Biochemist: A tryptophan on a strand, beside a face of two helices, stands out in this site on a RelE/StbE family addiction module toxin from Verrucomicrobiota.

The target is: MDFKVIWTPRGLESLRSALEYVAERNPDAAARLGTAILRGVGRLEQFPHLGHVFHKLGRDDVREMPVRPYRVFYRVIEPQRVVYVLTVWHGARQEPDFQGDDIQ

The starting minibinder is: MDEEEREFLRRAEEEGMSPEEVLKGLFLPSKIQAKRRIRRARREYPEDSEELRRAIREIIRRAKRLAGVLLRILRNMLEAEAEE

Structural biologist: The binder's second helix meets that tryptophan, target Trp7, and its third lies along the target's helices. Every structure and outcome here is a model's prediction, plausible but unverified by measurement. Each round is compared with the template, the best design so far.

Biochemist: I can only afford variants that improve binding. Does R72F with M77H qualify?

Structural biologist: It doesn't; predicted binding goes down. Phe72 still touches target Ala31 but cannot keep arginine's salt bridge to Asp28. His77 gives up methionine's contacts with target Thr35, Leu38 and Arg39. Either mutation could be responsible.

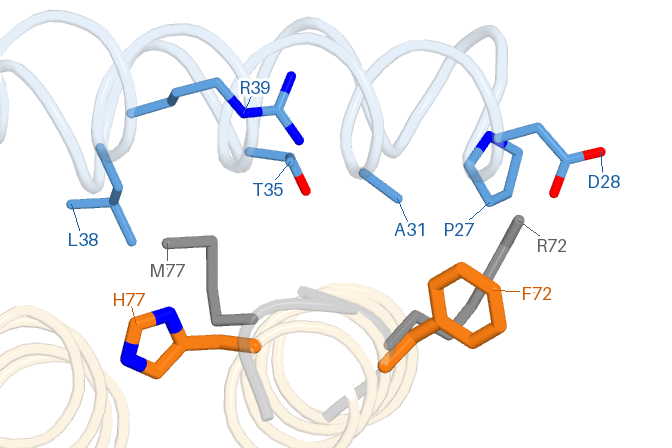
R72F and M77H near target Asp28, Ala31 and Leu38, with old side chains gray, new ones orange and target residues blue. The close-ups each come from a single predicted structure, whose polar contacts are dashed; the discussion ignores those that don't recur across predictions.

Biochemist: Is M17Q likely to make the binder stickier?

Structural biologist: Yes, likely stickier. In the loop after the first helix, Met17 touched target Trp7 and Leu12 and made a backbone hydrogen bond with Val5. Gln17 rests against target Ile6 and Trp7 and bonds to the Trp7 backbone. A polar residue may suit this exposed strand, and the binder's first helix also gains contacts with target Thr8 and Pro9. This becomes the template.

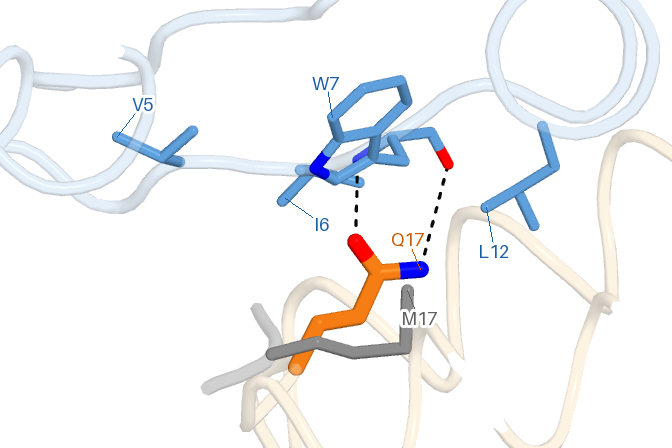
M17Q beside target Val5, Ile6, Trp7 and Leu12.

Biochemist: Would F8I with L26Q gain or lose affinity?

Structural biologist: Likely neither. Ile8 loses phenylalanine's contacts with target Pro9 and Leu12. In the second helix, Gln26 gives up leucine's contact with target Leu15 but adds a hydrogen bond to Arg16, which may compensate. The template stays.

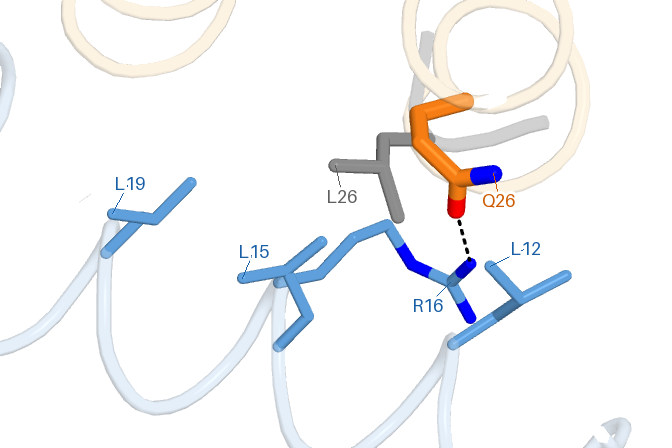
L26Q among target Leu12, Leu15 and Arg16.

Biochemist: Is Q17F stronger or weaker than the template?

Structural biologist: Weaker, in the prediction. Phe17 touches target Trp7 and Leu12 and bonds backbone to backbone with Trp7, but leaves Ile6. The first helix loses contacts with target Thr8 and Pro9, so the ring may be shifting the binder.

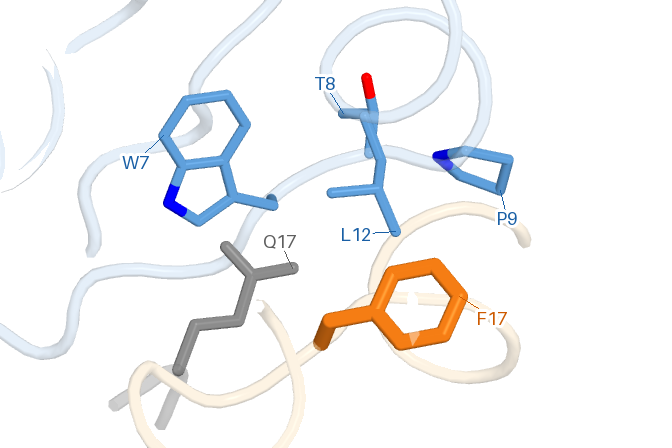
Q17F near target Trp7 and Leu12, with the old binder laid onto the new pose.

Biochemist: Is binding enhanced by R65Y with I73L?

Structural biologist: No, predicted binding is greatly diminished. Tyr65 lacks arginine's hydrogen bond to the target Glu24 backbone. Ile73 touched target Leu19, Ala31 and Gly34, while Leu73 trades Leu19 for Thr35. Nearby salt bridges to target Glu20 and Glu24 also go. Leucine's different branching may fit poorly, though the mutations aren't separated.

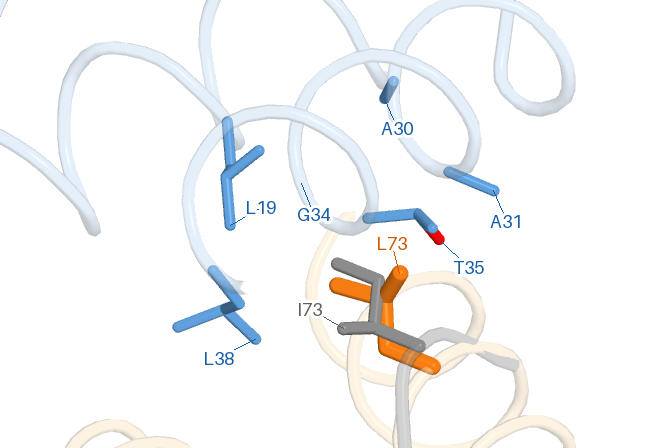
I73L among target Leu19, Ala31, Gly34 and Thr35.

Biochemist: Does R61N with L66M qualify as an improvement?

Structural biologist: It doesn't; predicted binding is flat. Asn61 drops the salt bridge to target Glu24. Met66 keeps leucine's contacts with target Leu19 and Glu20 and also reaches Arg16. Either both are tolerated or they cancel out.

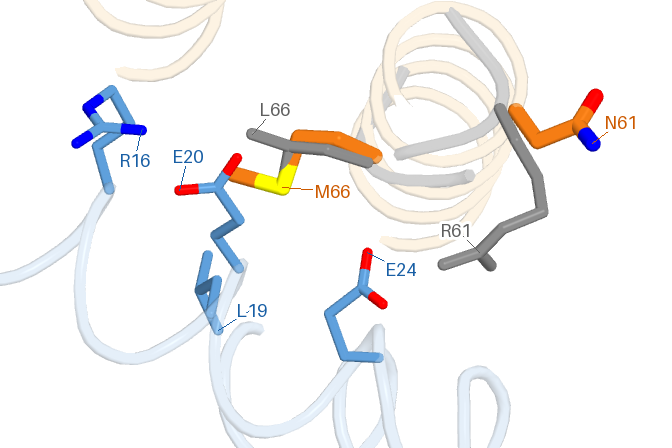
L66M and R61N near target Arg16, Leu19, Glu20 and Glu24.

Biochemist: Would L9V with R65Y make it stickier?

Structural biologist: No, likely less sticky. Leu9 touched target Thr8, Pro9 and Tyr84, and the shorter valine reaches only Pro9. Tyr65 merely grazes target Ala23 and Glu24, again without the hydrogen bond. That makes tyrosine suspect, but it never appears alone.

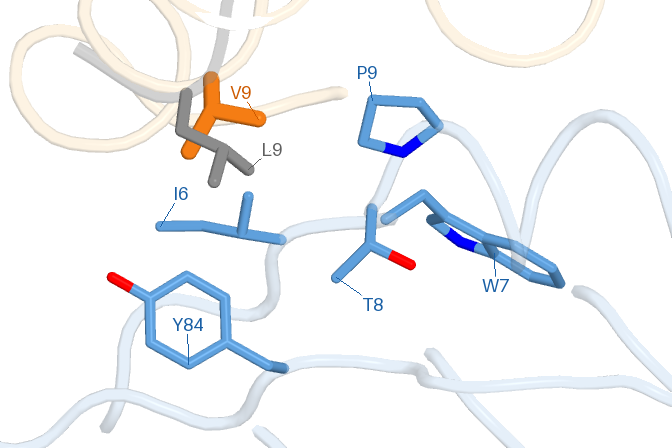
L9V near target Thr8, Pro9 and Tyr84.

Biochemist: Should I expect I73A with M77W to gain or lose affinity?

Structural biologist: It is likely to lose a great deal. Ala73 stays by target Gly34 and gains a backbone hydrogen bond to Thr35, but no longer reaches Leu19 or Ala31. Trp77 touches target Leu38 and Arg39 as methionine did, while binder Asn76 loses its bond to Thr35. I suspect alanine leaves a hydrophobic gap, though tryptophan could contribute.

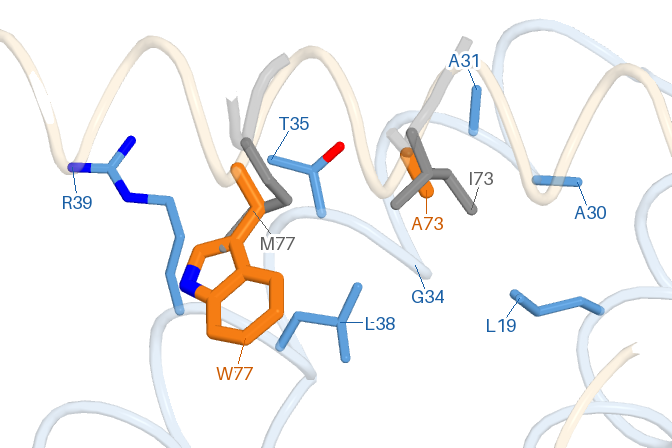
I73A and M77W near target Leu19, Ala31, Gly34, Leu38 and Arg39.

Biochemist: Is Q17W with M77W stronger or weaker?

Structural biologist: Predicted to be weaker. Trp17 touches target Ile6, Trp7 and Leu12, and bonds to the backbone of Val5 rather than Trp7. As with Phe17, the first helix loses contacts. Trp77 keeps methionine's partners, and this smaller drop hints that Ala73 did much of the previous damage.

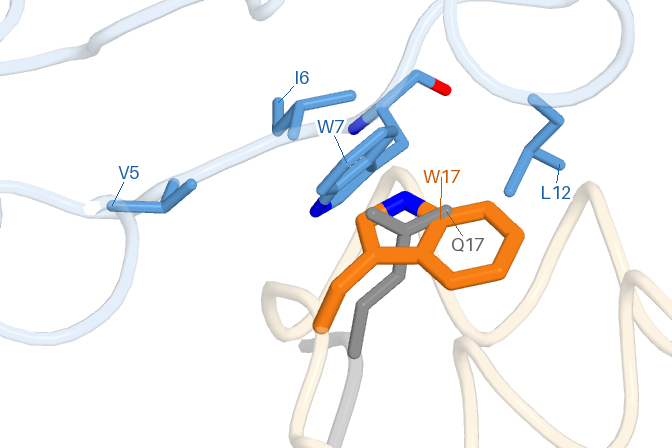
Q17W beside target Val5, Ile6, Trp7 and Leu12.

Biochemist: Does R72P enhance binding?

Structural biologist: No, it is predicted to diminish it. Pro72 loses the salt bridge to target Asp28 and hardly reaches Ala31. Proline also lacks the amide hydrogen a helix needs, so it may distort the third helix.

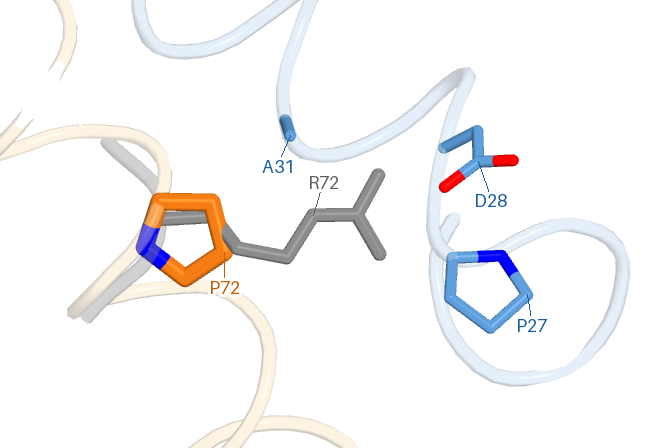
R72P near target Asp28 and Ala31.

Biochemist: Does E14M with S30N earn a place in my budget?

Structural biologist: It doesn't; computed binding is flat. Glu14 only brushed target Lys4, and Met14 hydrogen-bonds to it through the backbone, which needs no particular side chain. Asn30, like serine, just grazes target Arg16. Both positions look peripheral.

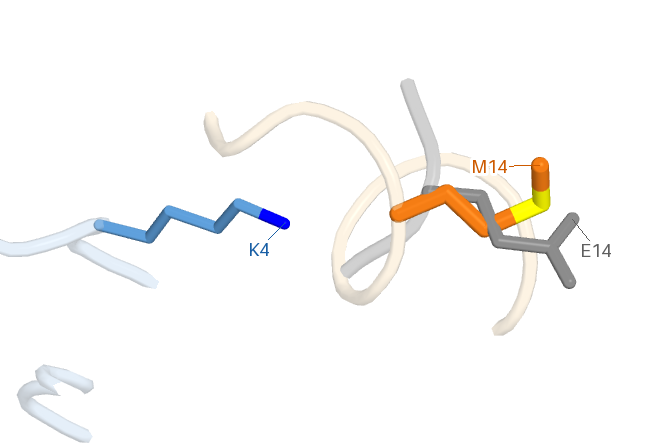
E14M beside target Lys4.

Biochemist: Is E5K with R72V any stickier?

Structural biologist: No, likely unchanged. Lys5 loosens glutamate's contact with target Pro9. Val72 keeps target Ala31 but loses the Asp28 salt bridge. That bridge seems dispensable, which points to backbone distortion as proline's problem.

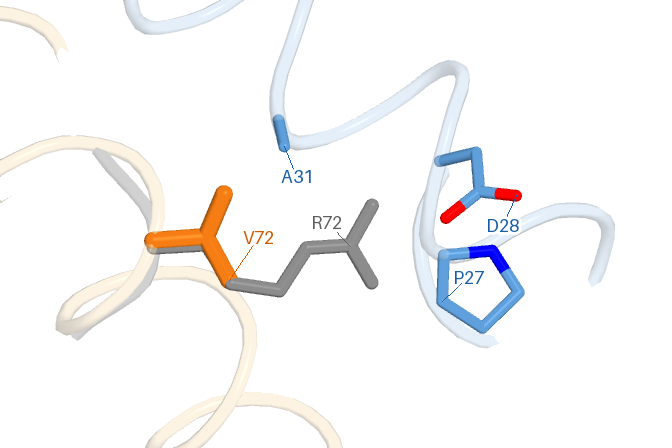
R72V near target Asp28 and Ala31.

Biochemist: Does E58K gain or lose affinity?

Structural biologist: Likely neither; affinity probably holds. Glu58 sat near the like-charged target Glu24. Lysine removes that repulsion but finds no stable partner, and binder Arg61 loses its bridge to Glu24, possibly offsetting any benefit.

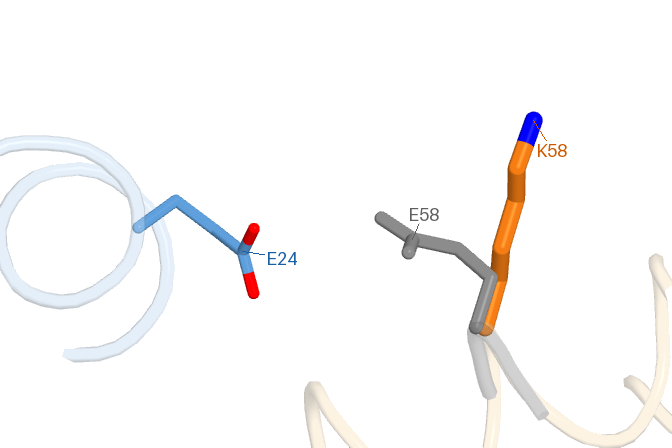
E58K near target Glu24.

Biochemist: Is E58L stronger or weaker?

Structural biologist: Neither, about on par in the model. Leucine also removes the repulsion without a lasting contact, and binder Arg62 loses its bridge to target Glu20. Charge at position 58 seems to matter little.

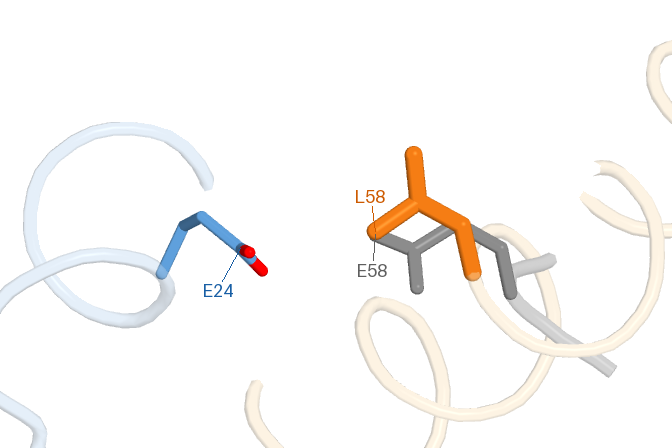
E58L near target Glu24.

Biochemist: Is binding enhanced by L26I with Q33I?

Structural biologist: Yes, it is predicted to be enhanced. Ile26 keeps target Leu15 and Arg16 but lets go of Leu12. Gln33 had no consistent contact in the template, whereas Ile33 lies against target Arg16, whose long aliphatic stem can accept a nonpolar neighbour. That may explain the gain, but neither mutation is isolated. Both enter the template.

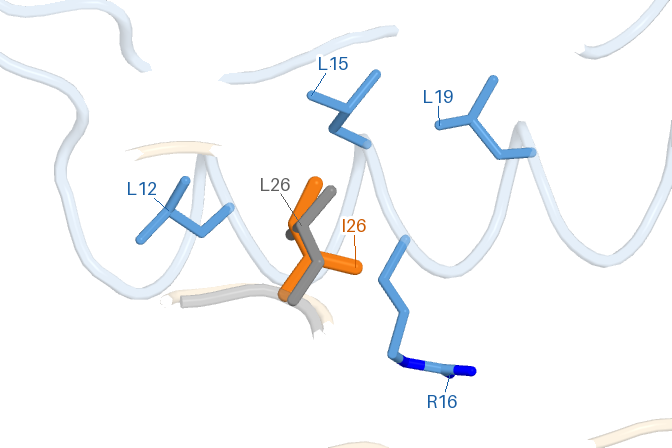
L26I among target Leu12, Leu15 and Arg16.

Biochemist: Does M77V qualify as an improvement?

Structural biologist: It doesn't; predicted binding is level. Methionine touched target Leu38 and Arg39, and valine only skims Leu38, so those contacts apparently add little.

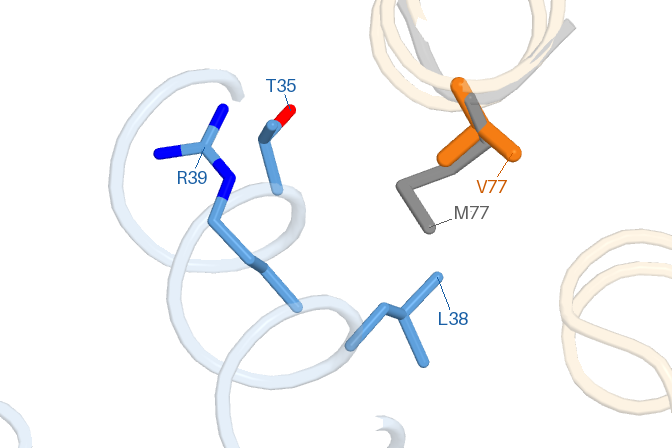
M77V near target Leu38 and Arg39.

Biochemist: Is Q17V with P29L likely to be stickier?

Structural biologist: Yes, likely stickier. Val17 replaces glutamine's contacts with a backbone-to-backbone bond to target Trp7. Pro29 had no regular partner, but Leu29 meets target Leu12, as Ile26 now does too. Binder Glu13 reaches target Pro9 as Glu5 and Phe8 leave it. Covering Leu12 and removing a helical proline could both help, though the credit can't be divided. Both mutations are carried forward.

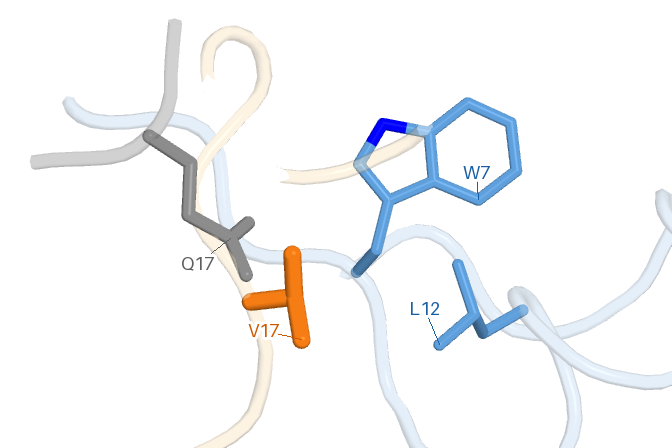
Q17V near target Trp7 and Leu12, with the old binder laid onto the new pose.

Biochemist: Would L66H with I73P gain or lose affinity?

Structural biologist: It is likely to lose heavily. His66 keeps target Glu20 but leaves Leu19. Pro73 abandons target Leu19, Ala31 and Gly34 for Thr35, and may kink the helix. Binder Leu70 moves onto Leu19, apparently without making up the loss. The template stays.

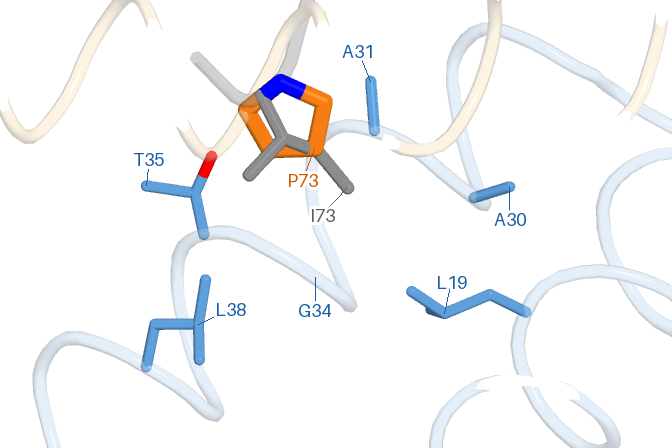
I73P near target Leu19, Ala31, Gly34 and Thr35.

Biochemist: Which design is best overall?

Structural biologist: The one carrying Val17, Ile26, Leu29 and Ile33. It is predicted to bind far better than the start, with a confidently modelled interface.

Its sequence is: MDEEEREFLRRAEEEGVSPEEVLKGIFLLSKIIAKRRIRRARREYPEDSEELRRAIREIIRRAKRLAGVLLRILRNMLEAEAEE

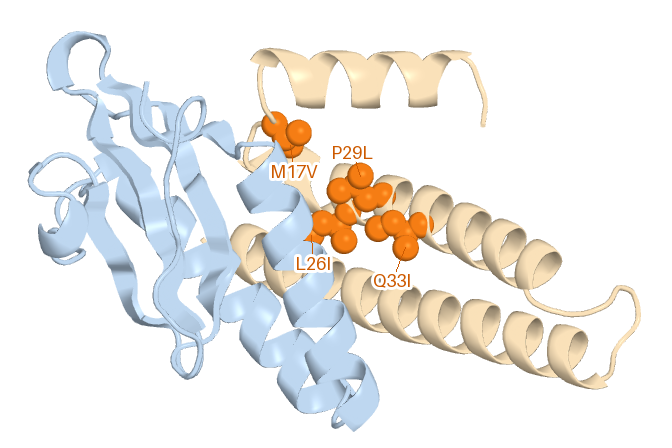
The final complex, with the target pale blue, the binder pale orange and side chains that differ from the start as orange spheres.

Biochemist: So what does this target want from a binder?

Structural biologist: The predictions favor aliphatic side chains along the binder's second helix: Val22 and Leu23 at target Leu38, and Ile26, Leu29 and Ile33 over target Leu12, Leu15 and Arg16. At binder position 17, they favor glutamine or valine, bonded to the target Trp7 backbone, over an aromatic ring.

On the third helix, they favor Ile73 against target Leu19, Ala31 and Gly34. Every variant replacing it fares far worse, although each carries a second mutation. They also favor leucine or methionine at 66 and keeping Arg65, with its bond to the target Glu24 backbone. Charges at binder positions 58, 61 and 72 look negotiable, and 77 tolerates valine. They disfavor proline in this helix and, less certainly, rings at 65, 66 and 77.